# Mutations at the interface of a minibinder with GemA

The target was the GemA protein from Paenibacillaceae: MKITPEQRRKIFGIQKQHGIETDDLYSLVEQISGNRSISALTKEQGIKLIDRLCKIVGEVPKPREHRASEAMIGYIRKLEQELGWKDDPNRLLGFMKRMTGVDRLEWLTKQQGIKLIEGLKNMRGRADRRAAP

The starting design was a 69-residue minibinder: NEEEEEEKGYLILEKILRKFKRELRAGKMTKEEVFDAFEEQLNEFIEENPGLEEFADDFIELFFDILDQ

Predicted structure:
Amino acid sequence: MKITPEQRRKIFGIQKQHGIETDDLYSLVEQISGNRSISALTKEQGIKLIDRLCKIVGEVPKPREHRASEAMIGYIRKLEQELGWKDDPNRLLGFMKRMTGVDRLEWLTKQQGIKLIEGLKNMRGRADRRAAP
Amino acid sequence: NEEEEEEKGYLILEKILRKFKRELRAGKMTKEEVFDAFEEQLNEFIEENPGLEEFADDFIELFFDILDQ
Repeated sequence: MKITPEQRRKIFGIQKQHGIETDDLYSLVEQISGNRSISALTKEQGIKLIDRLCKIVGEVPKPREHRASEAMIGYIRKLEQELGWKDDPNRLLGFMKRMTGVDRLEWLTKQQGIKLIEGLKNMRGRADRRAAP
Repeated sequence: NEEEEEEKGYLILEKILRKFKRELRAGKMTKEEVFDAFEEQLNEFIEENPGLEEFADDFIELFFDILDQ
């Protein structure tokens, strides 16, 4: 019985969500089936692959693409300064904790960094409108 | 000259970002997927033009400014 479309979507969903490199994914596929082809997997092999992927991501490998980059953190710092929050570090940290659940910039994922930047830009837009008469 | 190279880089990145914006609006990519693709392009661009690394956060700002339109 062949791998189902639902299993294939889950495999690629886990890959994208956790930043698994494509070569690492296909190496694991080869380990399970002897073949580097996901479409050639059986339904049972698809279950094994999904189970292995869930265990791997639960052991917290830190994919480089999942973490907010130094450039992204730099832009967050610029937005903090533009808002005038530099003299009150609790404002950025409190806002970040409310938006993302983390209280340290170096712990941000890219998704959390995007959320934080969008929120900070919205605050900057409000500040710009209030500064204009 | 350096100012012209920065302006050319900005125009190239802006064009790429407008393509990504169209793909985002069409539902073909999520914002996270678009950002990942942009950051890959930015890193390659900086490797070819190392003097632009100090503007990396400005290029991130460009990403969010264009996608907010």

All structures and binding outcomes were predicted by computation, and none was measured experimentally.

The site on GemA was a mostly helical surface with a hydrophobic centre (Ala71, Met72, Tyr75, Ile114 and Ile117) bordered by Lys78, Lys110 and Lys121. The binder covered the centre with Phe35 from helix 2 and Ile60 and Phe64 from helix 3, while its acidic side chains paired with the lysines. Each trial was made from and compared with the working design, meaning the best design up to that point.

## Trial 1: D57Y+E61K+F64L

D57Y+E61K+F64L caused a large predicted loss of binding. In the starting design, Asp57 and Glu61 formed salt bridges with target Lys78, and Phe64 lay against the hydrophobic centre. The variant could not be placed reliably on GemA. Lost charge pairing and a smaller hydrophobic side chain may both have contributed, but their effects were not separated.

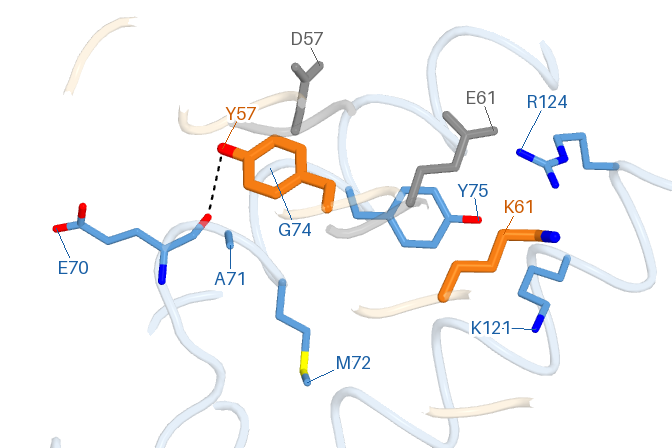
D57Y and E61K near target Gly74, Tyr75 and Lys121, with old side chains in gray, new ones in orange and target residues in blue. Only one of the repeated predictions is pictured each time, with dashes for its possible hydrogen bonds; a bond that most other predictions lack is treated as absent in the text.

## Trial 2: D68A

D68A was predicted to be tolerated, without improvement, and was not kept. Asp68, at the end of helix 3, had formed a salt bridge with target Lys121, which alanine only grazed. Elsewhere, binder Asp57 gained contact with target Ala71. The bridge appeared dispensable, perhaps because binder Asp65 also paired with Lys121.

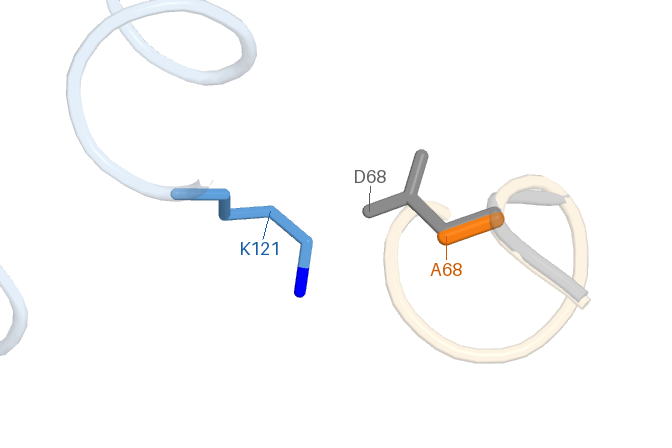
D68A beside target Lys121.

## Trial 3: F35I

Predicted affinity was lower with F35I. Phe35 had rested against target Met72, Lys110 and Ile114, and the variant's binding position was uncertain. Isoleucine preserved hydrophobicity, but its shorter, branched side chain probably could not span the same surface as the ring.

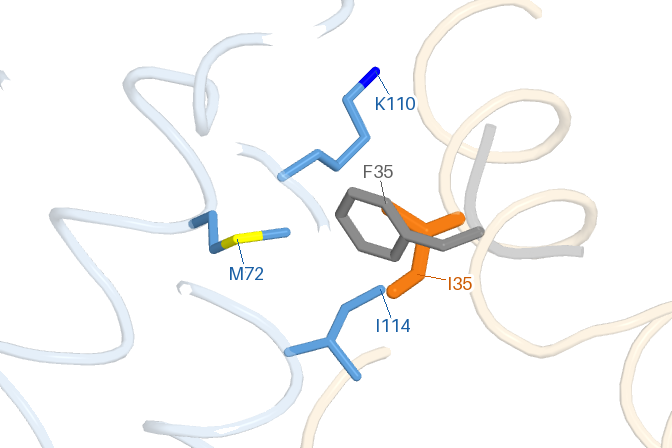
F35I with target Met72, Lys110 and Ile114.

## Trial 4: E32D+D36P+D58L

E32D+D36P+D58L was predicted to be severely damaging. Binder Glu32 had touched target Gln111, while Asp36 and Asp58 paired with target Lys110 and Lys78, respectively. No reliable complex emerged. The variant removed the acids of both salt bridges, and proline may have distorted helix 2, but no single mutation could be blamed.

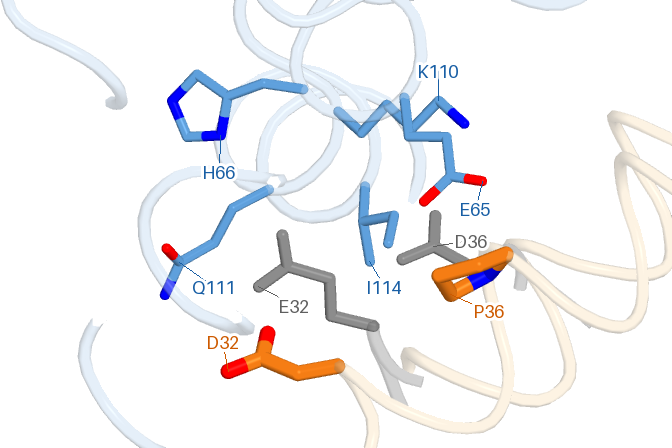
D36P and E32D near target Lys110, Gln111 and Ile114.

## Trial 5: D65N

D65N left predicted binding essentially unchanged and was not adopted. The salt bridge from this helix 3 position to target Lys121 became a hydrogen bond, and binder Lys31 lost contact with target Ile114. A neutral polar partner for the lysine seemed sufficient here.

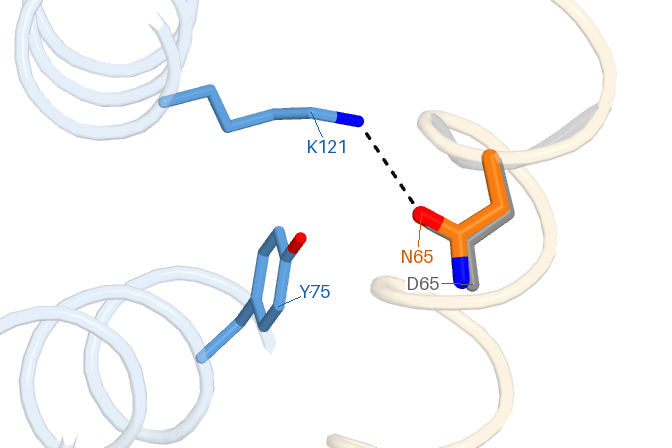
D65N with target Tyr75 and Lys121.

## Trial 6: F64D

With F64D, predicted binding was far weaker. The ring of Phe64 had contacted target Tyr75, Ile114, Ile117 and Lys121, whereas the variant had no well-defined placement. Aspartate probably both left a gap and brought a charge onto a largely nonpolar surface, where shedding water is costly.

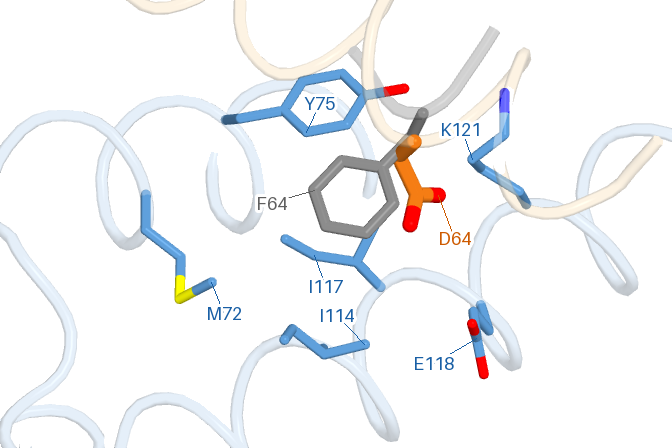
F64D among target Tyr75, Ile114, Ile117 and Lys121.

## Trial 7: E61Y

E61Y produced a predicted loss. Binder Glu61 had lain against target Tyr75 and paired with Lys78, although it also sat near the like-charged Glu82. The variant's contacts could not be assigned with confidence. Losing the salt bridge plausibly outweighed any relief from repulsion.

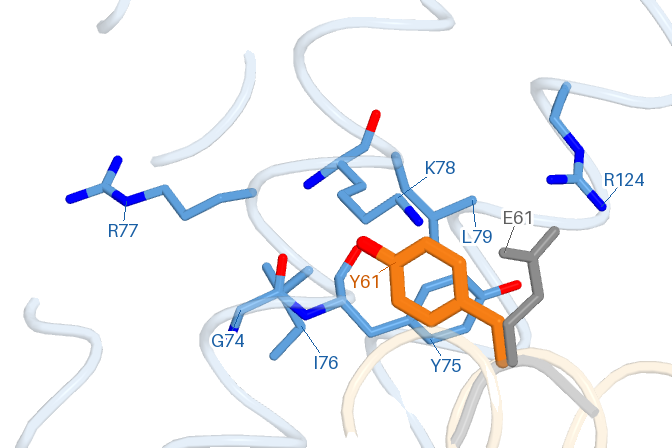
E61Y near target Tyr75, Lys78 and Arg124.

## Trial 8: D57P

D57P was predicted to be advantageous, and the variant became the working design. Proline kept the aspartate's contacts with target Gly74 and Tyr75 but gave up its salt bridge to Lys78. Binder Lys31 also lost contact with target Ile114. These changes did not explain the gain. One possibility was that proline, often well accommodated near the start of a helix, steadied the beginning of helix 3.

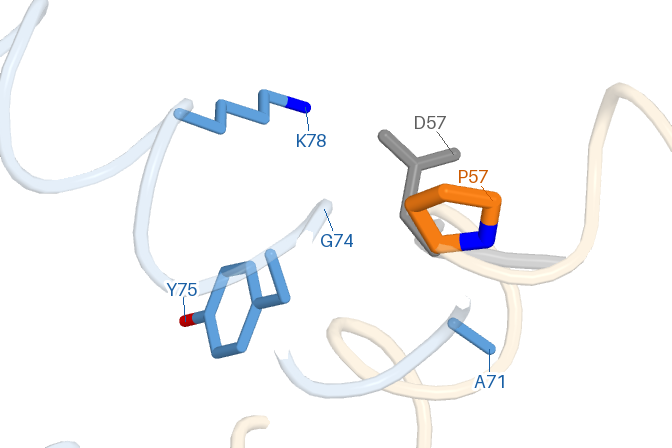
D57P with target Ala71, Gly74, Tyr75 and Lys78.

## Trial 9: F55Y

Predicted affinity stayed about the same with F55Y, which was not retained. Neither phenylalanine nor tyrosine at this helix 3 position made persistent contact with GemA. The binder shifted on the target, but the added hydroxyl brought no evident benefit.

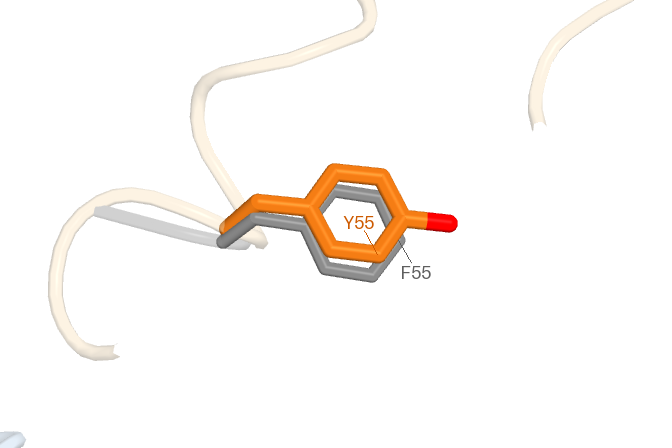
F55Y, with no target residue near enough to be shown.

## Trial 10: E6T+I60F+D65N

A large predicted loss followed E6T+I60F+D65N. Glu6, in binder helix 1, had made no lasting target contact. Ile60 had covered target Ala71, Met72 and Tyr75, and Asp65 had paired with target Lys121. The variant gave no dependable complex. D65N alone had been tolerated in the starting design, but the cause of this loss remained unresolved.

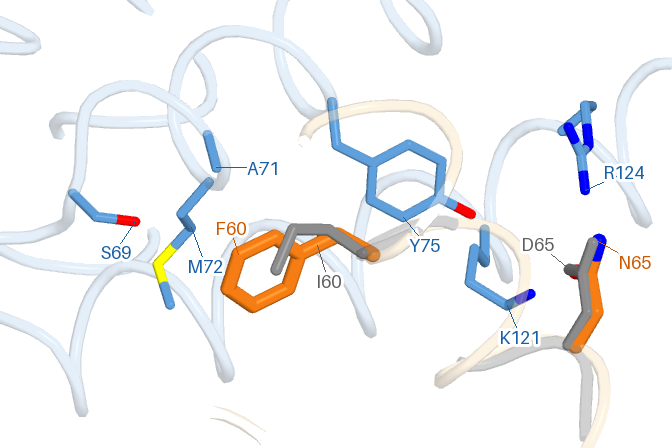
I60F and D65N near target Ala71, Met72, Tyr75 and Lys121.

## Trial 11: A56M

A56M was predicted to be neutral, so the working design kept alanine. Both side chains touched target Ala71 from helix 3. The longer methionine found no additional partner, which may explain why its bulk added nothing.

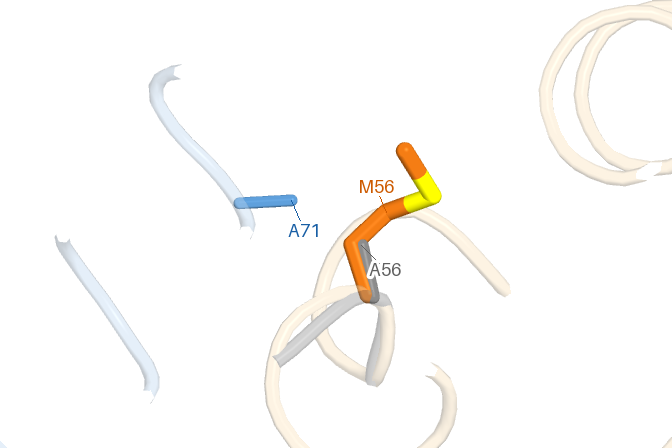
A56M beside target Ala71.

## Trial 12: D36Y+I60L+E61I

D36Y+I60L+E61I made predicted affinity much lower. It removed the acids that had paired with target Lys110 and Lys78 and reshaped the side chain lying over target Ala71, Met72 and Tyr75. The new binding position was uncertain. Lost charge pairing was a plausible cause, although none of these mutations was tested alone.

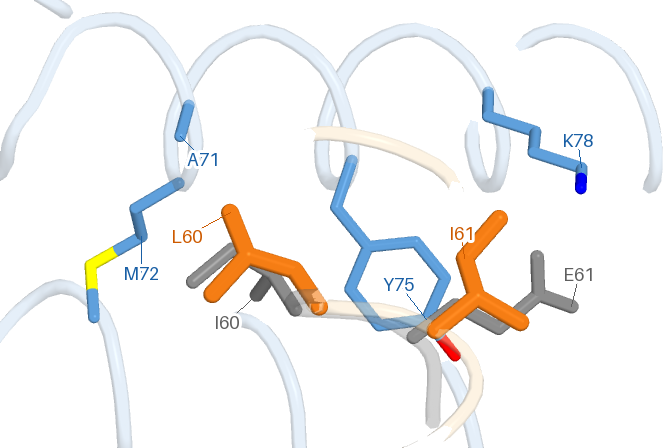
E61I and I60L with target Ala71, Met72, Tyr75 and Lys78.

## Trial 13: E61D

E61D was predicted to be highly damaging. Glu61 had engaged target Tyr75 and Lys78, and the variant could not be positioned with confidence. Aspartate retained the charge but was one methylene shorter and less favorable in a helix. Together with E61Y, this suggested that the position needed glutamate's reach or helical preference as well as its charge.

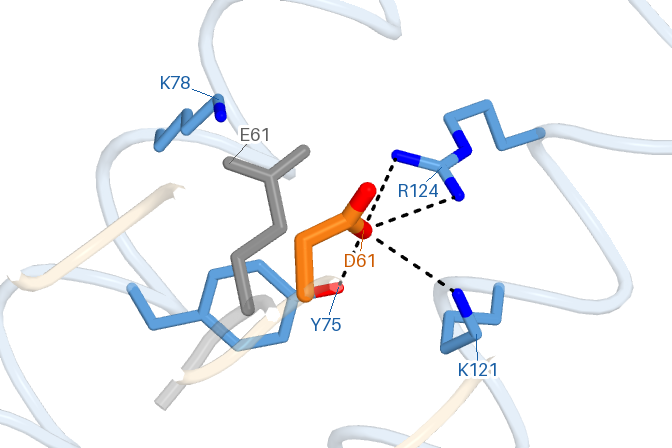
E61D near target Tyr75, Lys78, Lys121 and Arg124.

## Trial 14: F64N

F64N sharply weakened predicted binding. It removed the ring that had lain against target Tyr75, Ile114, Ile117 and Lys121, and no reliable placement remained. Because neutral asparagine fared poorly, as aspartate had, the loss of a large hydrophobic side chain was the likely common cause.

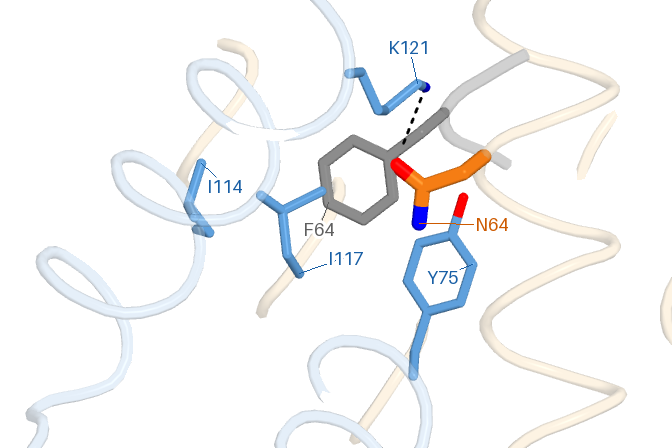
F64N among target Tyr75, Ile114, Ile117 and Lys121.

## Trial 15: E32L+I60F+D68M

E32L+I60F+D68M yielded a predicted gain, and all three mutations joined D57P in the working design. Leu32 lay against target Lys110, whereas Glu32 had touched Gln111. Phe60 covered the same target residues as Ile60 (Ala71, Met72 and Tyr75) with a larger side chain. Met68 replaced the salt bridge to target Lys121 with packing against Glu118 and Lys121.

The binder also shifted. Its Glu61 left target Lys78 and the like-charged Glu82, forming a hydrogen bond with Tyr75 and salt bridges with Lys121 and Arg124. Binder Pro57 lost contact with target Gly74. Added nonpolar packing and the new partners of Glu61 may both have helped, but no single mutation could be credited. I60F had also been part of the predicted loss in trial 10, so the accompanying mutations evidently mattered.

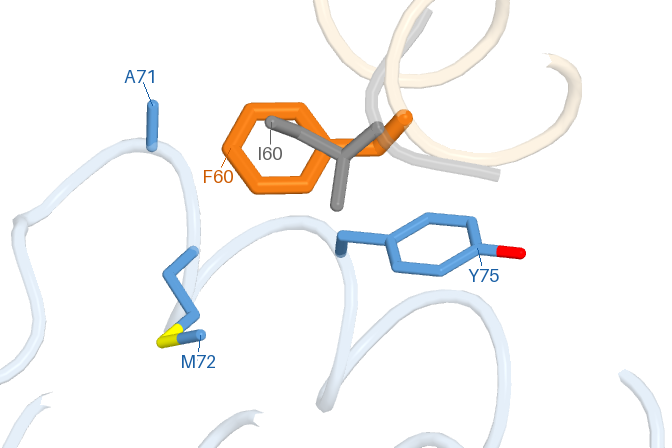
I60F with target Ala71, Met72 and Tyr75.

## Trial 16: V34M

Predicted affinity was higher with V34M, which was carried forward. Neither valine nor methionine at this helix 2 position contacted GemA consistently, so direct contacts did not explain the result. The binder shifted again, possibly because methionine altered its internal packing.

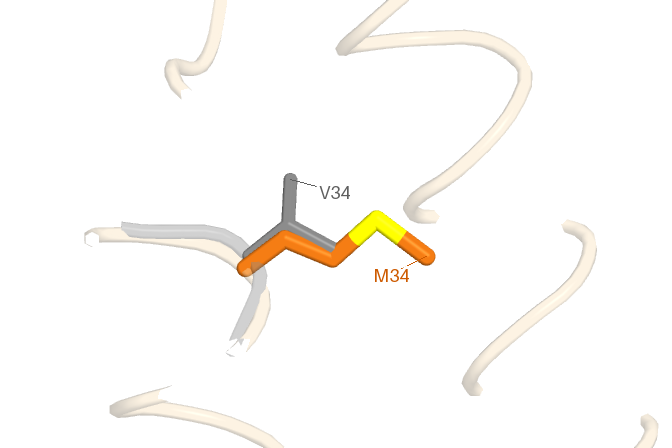
V34M, with no target residue close enough to appear.

## The final design

The best design carried E32L+V34M+D57P+I60F+D68M, and its predicted binding was far stronger than that of the starting design.

Its sequence was: NEEEEEEKGYLILEKILRKFKRELRAGKMTKLEMFDAFEEQLNEFIEENPGLEEFAPDFFELFFDILMQ

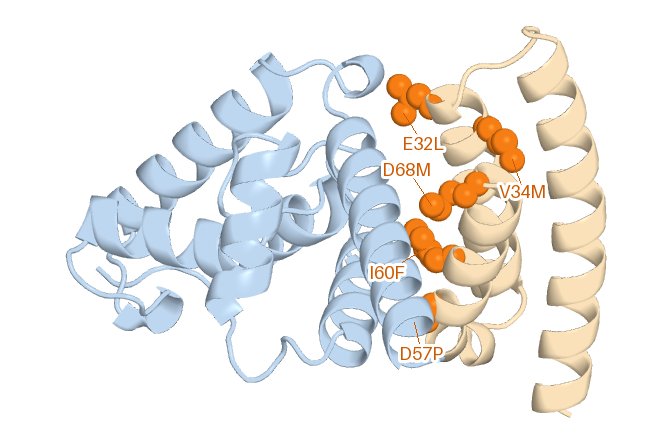
The final complex, with GemA in pale blue, the binder in pale orange and side chains that differ from the start as orange spheres.

## What the predictions favored against GemA

The predictions favored large hydrophobic side chains over the centre of the site. Binder Phe35 covered target Met72 and Ile114, Phe60 covered Ala71, Met72 and Tyr75, and Phe64 covered Ile114 and Ile117. Single mutations supported keeping Phe35 and Phe64, whereas Phe60 and the flanking Leu32 and Met68 were supported only as a group.

Around this centre, the favored design matched the target's charges. Binder Asp36 and Glu39 paired with target Lys110, Asp58 with Lys78, and Lys31 with Glu118. Binder position 61 preferred glutamate, which ultimately reached target Tyr75, Lys121 and Arg124, while positions 65 and 68 could each lose their charge individually. Pro57 and Met34 each gave a predicted gain, probably indirectly.

The predictions argued against small polar residues at binder position 64, isoleucine at 35, and aspartate or tyrosine at 61. They also disfavored the tested combinations that removed several of the acids facing target Lys78 or Lys110.